Designing an antibody against a ParB-like nuclease domain-containing protein

An arginine on a loop was the most distinctive residue of this site, offering both a positive charge and a long side chain for aromatic rings to lie against. It belonged to the target, a ParB-like nuclease domain-containing protein from Alphaproteobacteria. The binder was an antibody Fv. Every structure and effect described here was predicted, and none was measured.

Target sequence: MKTIVDEAGEIIAKATDDHILIGGHHRLAVAASLGKRLFWRDTGEPVKLDLFFKHYGSSLRHTA

Starting design: VH: QVQLVQSGAEVKKPGASVKVSCKASGYTFTDSSMHWVRQAPGQGLEWMGRIYIDSGVTKYAPRLQDRVTMTRDTSTSTVYMELSSLRSEDTAVYYCARGSLDDTYGIDVWGQGTTVTVSS VL: DVVMTQSPLSLPVTLGQPASISCKSSQSLLYSNGNNYLNWFQQRPGQSPRRLIYKVSNRDSGVPDRFSGSGSGTDFTLKISRVEAEDVGVYYCMQDLYLPHTFGQGTRLEIK

Predicted structure:
Amino acid sequence: MKTIVDEAGEIIAKATDDHILIGGHHRLAVAASLGKRLFWRDTGEPVKLDLFFKHYGSSLRHTA
Amino acid sequence: QVQLVQSGAEVKKPGASVKVSCKASGYTFTDSSMHWVRQAPGQGLEWMGRIYIDSGVTKYAPRLQDRVTMTRDTSTSTVYMELSSLRSEDTAVYYCARGSLDDTYGIDVWGQGTTVTVSS
Amino acid sequence: DVVMTQSPLSLPVTLGQPASISCKSSQSLLYSNGNNYLNWFQQRPGQSPRRLIYKVSNRDSGVPDRFSGSGSGTDFTLKISRVEAEDVGVYYCMQDLYLPHTFGQGTRLEIK
């Protein structure tokens, strides 16, 4: 289980390495719709949001 | 207007530590991050790490992670960078630089730099 | 670490002529939001660096419009349409998508 943070370091979501969300679905969707960058807290690597689309569809929108 | 004012030049011996301060003014300090970047004489720029001001959470460059510590004091709008176990190759100008967290994201304003000289 | 490679490293230019600086990254700087996280900085002699451009092509406040940036993915370019005396200095590209953030080696622009 890995923690996803935004650019300010705020916890947005928790997920598995294979992009299964455990929590924070709404916060992730809001952050994605605002075009925010999201990062894995432990590595600092950017989160590839399109890898979540298979599981969560339009709730993980691209930036406006 | 946004301003970052750093502490003065330091001369250190190998094995010592240095702590450089960076005082911010002219903006909401807690809505930002602070990066540290150094430049050895005649050389390019090396990113050392950043601190998110509101949370105090840090990320350091792996090459420096076991020797660098960044902290902040929100009551004085000041960030500190401490580098331990100094070596001659740590001789450089050390810059603090504001990290904007809005849509202009990234390093946007730099301090004047602090020269640290490590010599035996 | 993402390696940022600039060319040329030395760029002598006649006043009033164009200049072009290349920056190539070892990994794509394109993020899921459609932005490329590539920035350009100018360091005049004896001064701190100054941001010129963020996210490839956005000029920072107060940067003259003779500076422009372009590119995507791994290939990026900074152009100066007509070089002025005040443009003398070292230009750095920087990526801020991956940790550690990394800079190119710098391109020294000189008036010949």
């Amino acid at each position: 289980m890995k923690t996803i943070v935004d650019e300010a370091g705020e916890i947005i979501a928790k997920a598995t390495d294979d992009h299964i969300l455990i929590g924070g679905h709404h916060r992730l969707a809001v952050a994605a719709s605002l075009g925010k960058r999201l990062f894995w807290r432990d590595t600092g690597e950017p989160v590839k949001l399109d890898l979540f689309f298979k599981h969560y569809g339009s709730s993980l929108r691209h930036t406006a | 207007q946004v301003q970052l004012v750093q502490s003065g030049a330091e001369v250190k011996k190998p094995g010592a530590s240095v702590k450089v301060s960076c005082k911010a003014s002219g903006y909401t300090f807690t809505d930002s991050s602070m990066h540290w970047v150094r430049q050895a004489p005649g050389q390019g720029l090396e990113w050392m790490g950043r601190i998110y001001i509101d949370s105090g959470v840090t990320k350091y460059a792996p090459r420096l992670q076991d020797r660098v510590t960044m902290t902040r004091d929100t009551s004085t709008s000041t960030v500190y960078m401490e580098l331990s176990s100094l070596r001659s190759e740590d001789t450089a100008v050390y810059y603090c630089a504001r990290g904007s967290l809005d849509d202009t994201y990234g390093i946007d304003v730099w301090g004047q730099g602090t020269t640290v000289t490590v010599s035996s | 670490d993402v390696v940022m490679t600039q060319s040329p490293l030395s760029l002598p230019v006649t006043l009033g002529q164009p200049a072009s600086i290349s920056c190539k990254s070892s990994q794509s700087l394109l993020y899921s939001n459609g932005n490329n996280y590539l920035n350009w900085f100018q360091q005049r002699p004896g001064q701190s660096p100054r941001r010129l451009i963020y996210k490839v092509s956005n000029r920072d406040s107060g940067v003259p419009d003779r500076f422009s940036g372009s590119g995507s993915g791994t290939d990026f370019t900074l152009k100066i349409s007509r070089v002025e005396a005040e443009d003398v200095g070292v230009y750095y590209c920087m990526q801020d998508l991956y940790l550690p953030h990394t800079f190119g080696q710098g391109t020294r622009l000189e008036i010949k």

Numbering runs sequentially along each chain. At the start, the arginine, target R37, touched heavy-chain Y105 and light-chain Y31 and Y37. The light-chain loops CDR-L1 and CDR-L3 also gathered around target P46, while heavy-chain residues reached a second target loop at E7, A8 and G9. Each design was made from the best so far, called the template, and compared with it.

1. Heavy-chain Y105 lay against target E7 and R37, and light-chain L97 against target P46. The binder was changed by heavy-chain Y105H and light-chain L97F, and what followed for predicted binding was impairment. The variant could not be placed reliably on the target. Histidine may have covered the arginine less well, or phenylalanine may have crowded the proline. The starting design remained the template.

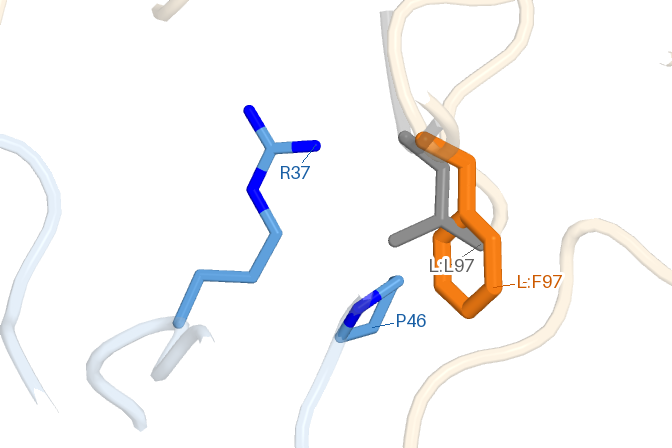
Light-chain L97F near target R37 and P46, with the old side chain gray, the new one orange and target residues blue. Dashes in these pictures mark polar contacts in a single prediction; the description keeps to bonds found in a majority of the models.

2. Heavy-chain Y105D replaced the tyrosine beside target E7 and R37, light-chain N33D altered an amide hydrogen-bonded to the backbone of target G35, and light-chain H101V changed a residue with no lasting contact. The predicted effect was that binding got weaker, and the template stood. No dependable pose emerged. Aspartate lacks both tyrosine's ring and asparagine's hydrogen-bond donor, and either loss could have mattered.

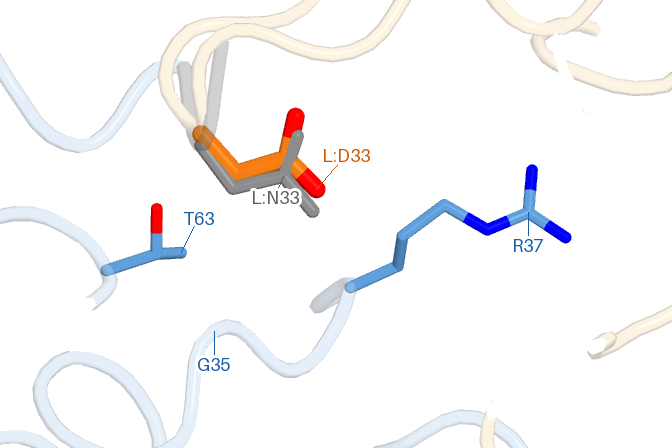
Light-chain N33D, overlaid on the template's pose, with target G35, R37 and T63.

3. This design combined heavy-chain Y52N, I53L and T104D. Of the old residues, only Y52 steadily touched the target, resting on E7, A8 and G9 and hydrogen-bonding to the E7 backbone. In silico, affinity improved over the template. Heavy-chain N52 bonded to the backbone of target A8, and the unchanged heavy-chain D103 now met target K36 and R37. A short amide may have suited this loop better than a bulky ring, or CDR-H3 may have settled differently. All three substitutions were carried forward, their separate contributions unknown.

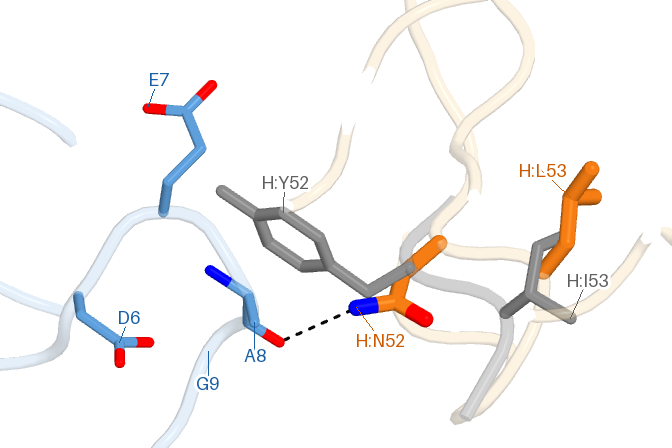
Heavy-chain Y52N and I53L with target D6, E7, A8 and G9.

4. Heavy-chain N52Y and light-chain N33Y put rings in place of asparagines bonded to the target backbone at A8 and G35, respectively. Scoring suggested much poorer binding in the model, and neither was kept. The binding geometry was uncertain, but an amide sitting close against a backbone may have left too little room for tyrosine.

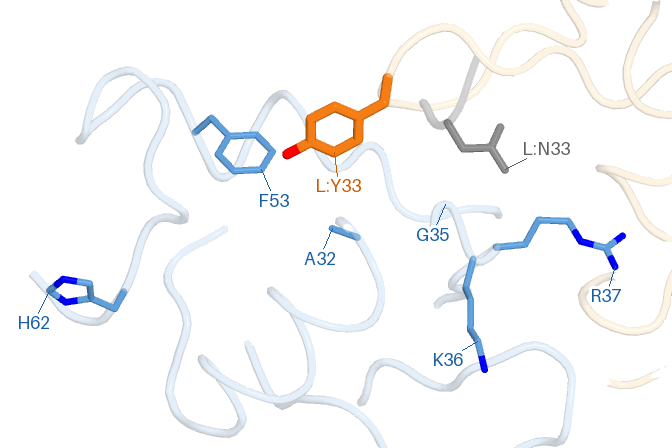
Light-chain N33Y among target residues including G35, K36 and R37.

5. Light-chain D96 hydrogen-bonded through its own backbone to target R37, while light-chain L97 and Y98 leaned on target P46. The binder was changed there by D96T, L97I and Y98N, and severe impairment of predicted binding followed. No trustworthy pose was found, and the template was retained. Threonine and isoleucine branch close to the backbone and could have distorted CDR-L3, while asparagine offered the proline no ring.

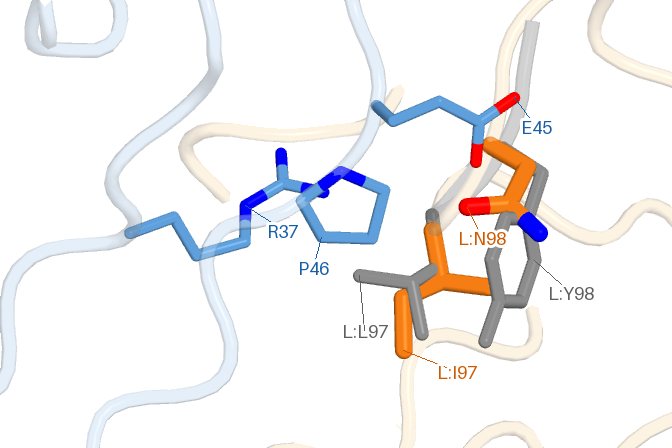
Light-chain L97I and Y98N, overlaid on the template's pose, with target R37, E45 and P46.

6. Heavy-chain D103N neutralized an aspartate that touched target K36 and R37, bonded to their backbones and formed a salt bridge with R37, while lying near the like-charged target E7. The expected effect was that binding got stronger. The asparagine only grazed target E7 and kept none of the other contacts. Relief of repulsion, or the lower cost of stripping water from a neutral group, may have outweighed the salt bridge. This design became the template.

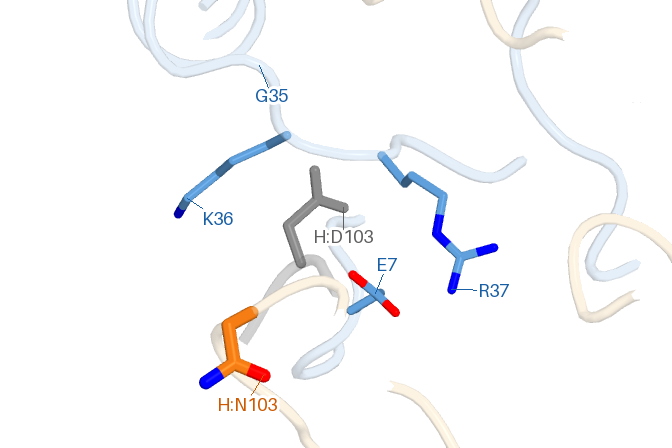
Heavy-chain D103N with target E7, G35, K36 and R37.

7. Light-chain D96E lengthened the residue whose backbone bonded to target R37, and light-chain Y98F removed the hydroxyl from a ring on target P46. In silico, affinity declined relative to the template, which was kept. Both contacts survived, so they did not explain the decline.

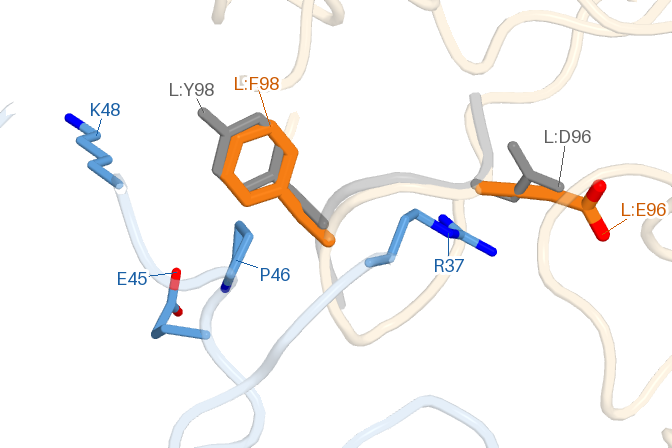
Light-chain Y98F and D96E with target R37, E45, P46 and K48.

8. Light-chain Y31F and Y37T altered the tyrosines beside target R37. Light-chain Y31 also touched target P46 and V47 and hydrogen-bonded to the target backbone at L38 and V47. Scoring the pair predicted far poorer binding, and it was dropped. The pose was unresolved. Phenylalanine has no hydroxyl to bond with and threonine has little surface to offer an arginine, so either change could have been costly.

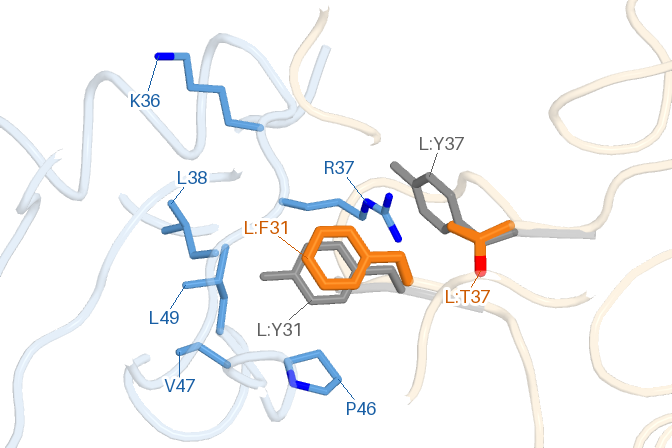
Light-chain Y31F and Y37T, overlaid on the template's pose, with target residues including R37, L38, P46 and V47.

9. The binder was changed by light-chain L97I and Y98W, both at positions resting on target P46. What followed in the prediction was a large impairment, so the template stayed. Both new residues still touched the proline, and the isoleucine also reached target R37 and F39, but heavy-chain K59 lost its bond to the backbone of target R41. The reshaped side chains may have shifted the whole antibody, gaining local contacts at the expense of overall fit.

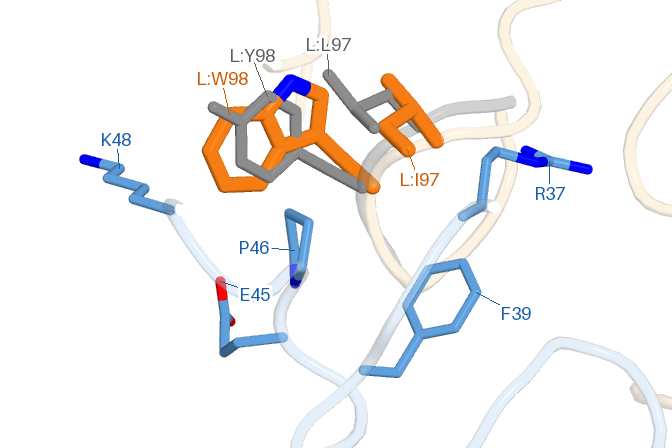
Light-chain L97I and Y98W with target residues including R37, F39 and P46.

10. Heavy-chain N103F changed a residue that brushed target E7, light-chain Y31L replaced the tyrosine spanning target R37, L38, P46 and V47, and light-chain L99K put a charge where leucine met target G44. The predicted effect was that binding got much weaker, and none was adopted. No convincing arrangement was obtained. Losing the tyrosine was a plausible cause, as in design 8, though neither design tested it alone.

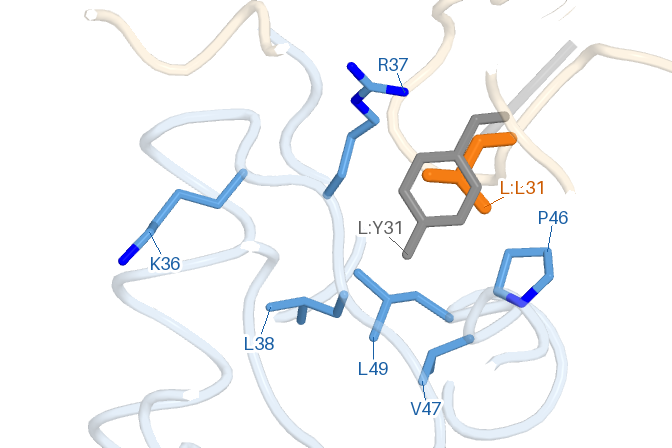
Light-chain Y31L with target residues including R37, L38, P46 and V47.

11. Light-chain D96N exchanged acid for amide at the residue whose backbone bonded to target R37. In silico, affinity fell far below that of the template, which stood, and the variant had no reliable pose. A backbone bond alone could not explain such sensitivity to the side chain. The aspartate may have held CDR-L3 in shape or attracted the arginine. If so, its reach may have mattered too, since the glutamate-bearing design 7 also fared worse.

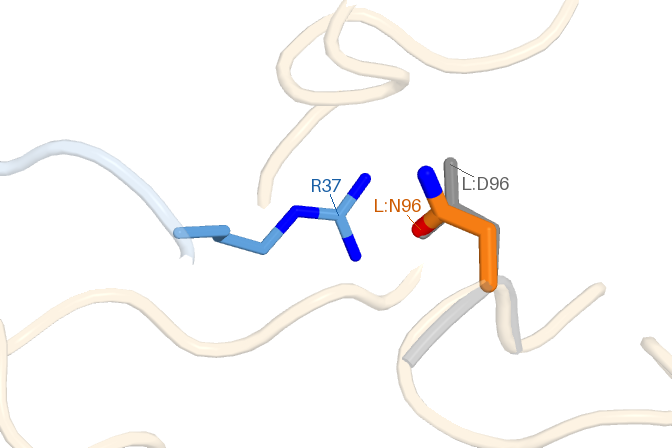
Light-chain D96N, overlaid on the template's pose, with target R37.

12. Heavy-chain N52Y replaced the amide bonded to the backbone of target A8, and light-chain Y98Q replaced a ring on target P46. Scoring suggested much poorer binding in the model, leaving the template unchanged. The complex could not be modelled with confidence. Aromatic faces pack well against proline, so glutamine may have been a poor stand-in, although the restored heavy-chain tyrosine could have shared the blame.

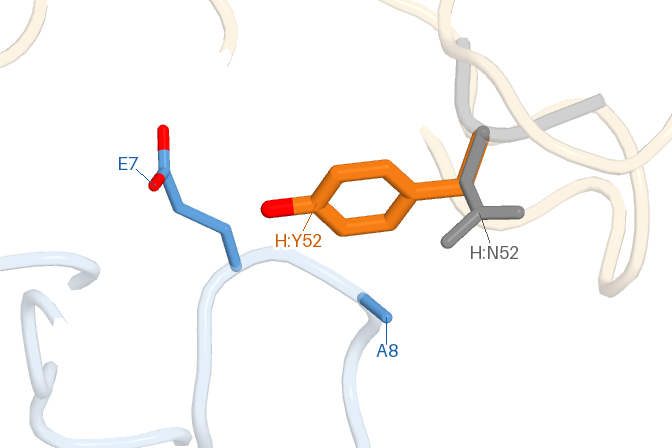
Heavy-chain N52Y, overlaid on the template's pose, with target E7 and A8.

13. Heavy-chain D104 sat near the like charge of target E7, and light-chain N33 bonded to the backbone of target G35. The binder was changed by heavy-chain D104N and light-chain N33F, and a large predicted impairment followed. The pose was uncertain and both were discarded. Any relief of repulsion may have been overwhelmed by losing the light-chain amide, consistent with designs 2 and 4.

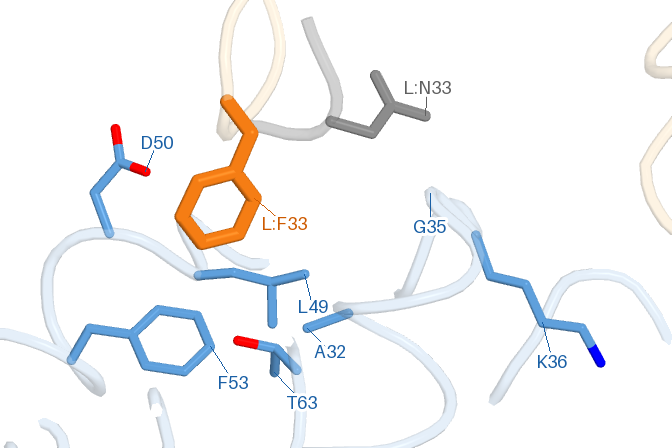
Light-chain N33F among target residues including G35, K36, L49 and F53.

14. Heavy-chain V57S and G99A altered residues that had no consistent contact with the target. The computed effect was that binding got stronger, and both entered the template. Neither new residue engaged the target, but heavy-chain K59 recovered a bond to the backbone of target D42 that it had made at the start. The benefit was presumably indirect, perhaps through alanine stiffening the base of CDR-H3 or serine adjusting CDR-H2.

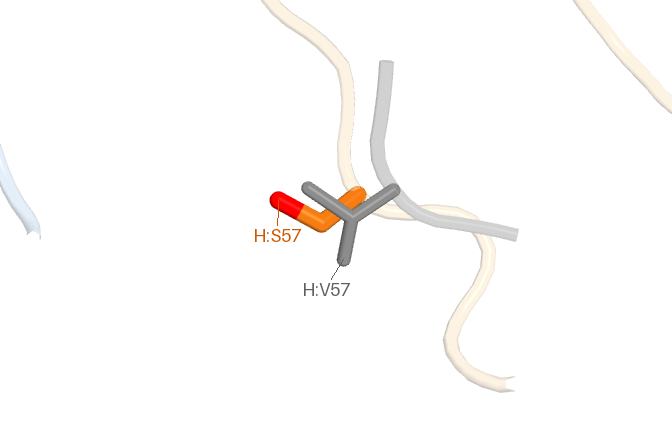
Heavy-chain V57S, with no target residue near enough to draw.

15. Light-chain Y37D and Y98N replaced rings lying on target R37 and P46, respectively. In silico, affinity declined steeply relative to the template, and the pair was rejected. No well-defined pose resulted. Although aspartate could in principle pair with arginine, the result suggested that aromatic packing was worth more at one or both positions.

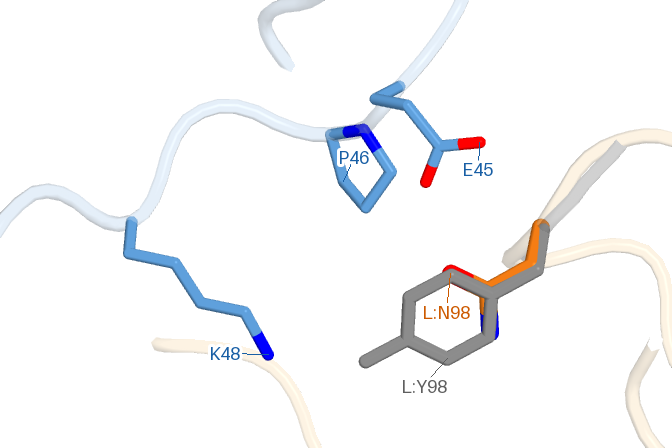
Light-chain Y98N, overlaid on the template's pose, with target E45, P46 and K48.

16. Heavy-chain F29S shrank a CDR-H1 residue that made no lasting target contact. Scoring predicted poorer binding, so the phenylalanine stayed. Serine made no steady contact either, but heavy-chain D104 now formed a salt bridge with target R37 and approached target E7, much as heavy-chain D103 had before design 6. A phenylalanine here usually packs into the antibody itself, so its removal may have loosened the neighbouring loops.

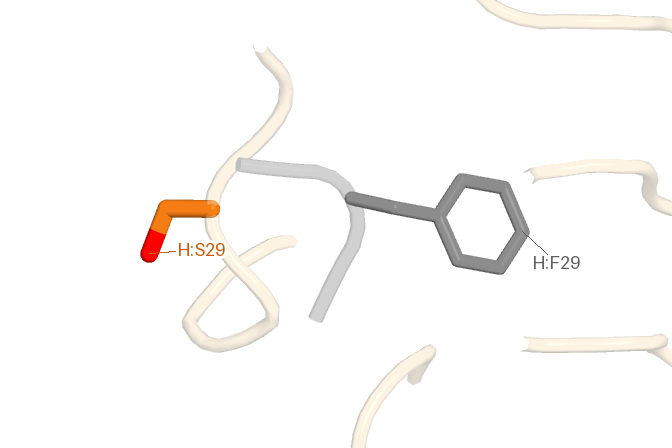
Heavy-chain F29S, with the template overlaid on the new pose and no target residue near enough to draw.

17. The binder was changed by heavy-chain D54N, at a CDR-H2 position without steady target contact. What followed for predicted binding was essentially no net effect, and the template was kept. The asparagine likewise stayed clear of the target. Heavy-chain K59 lost its bond to the backbone of target D42, which cautioned against crediting that bond for the gain in design 14.

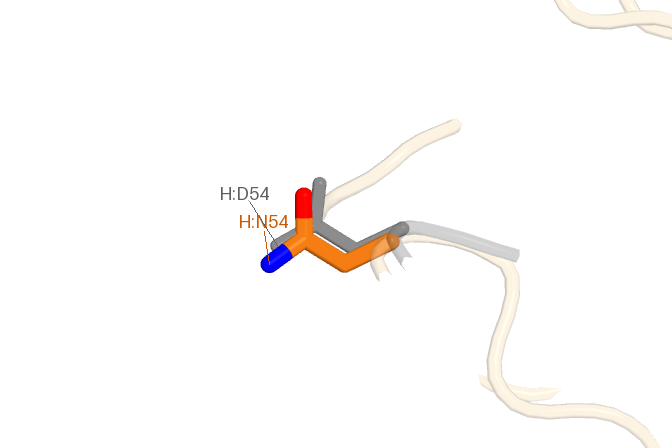
Heavy-chain D54N, with no target residue near enough to draw.

Design 14 was the best overall, carrying heavy-chain Y52N, I53L, V57S, G99A, D103N and T104D with the original light-chain sequence. It was predicted to bind far better than the start, and its interface was modelled with moderate confidence.

Final design: VH: QVQLVQSGAEVKKPGASVKVSCKASGYTFTDSSMHWVRQAPGQGLEWMGRINLDSGSTKYAPRLQDRVTMTRDTSTSTVYMELSSLRSEDTAVYYCARASLDNDYGIDVWGQGTTVTVSS VL: DVVMTQSPLSLPVTLGQPASISCKSSQSLLYSNGNNYLNWFQQRPGQSPRRLIYKVSNRDSGVPDRFSGSGSGTDFTLKISRVEAEDVGVYYCMQDLYLPHTFGQGTRLEIK

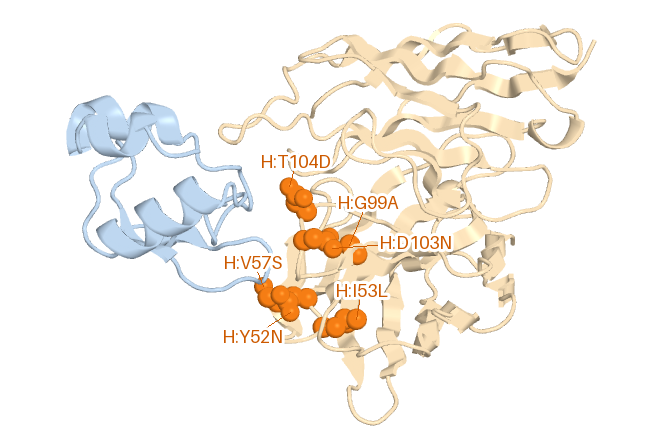
The final complex, with the target pale blue, the binder pale orange and side chains that differ from the start as orange spheres.

The predictions favored keeping the light-chain surface that carried most of the interface. That meant tyrosines at light-chain 31 and 37 against target R37, leucine and tyrosine at light-chain 97 and 98 against target P46, a small amide at light-chain 33 for the backbone of target G35, and aspartate at light-chain 96. Every design that disturbed this set fared worse, even with conservative substitutions, though only position 96 was tested alone. Light-chain S32 and heavy-chain K59 added hydrogen bonds to the target backbone, while light-chain L99 and heavy-chain L101 covered target G44 and A8.

On the heavy-chain side, the predictions favored neutral asparagine over aspartate at 103 and, less certainly, asparagine over tyrosine at 52, together with loop substitutions that made no steady contact. They argued against rings at light-chain 33, against trading the interface tyrosines for small polar or acidic residues, and against replacing heavy-chain F29 with serine. They also gave no support to pursuing a salt bridge with target R37 when it brought an acid close to target E7.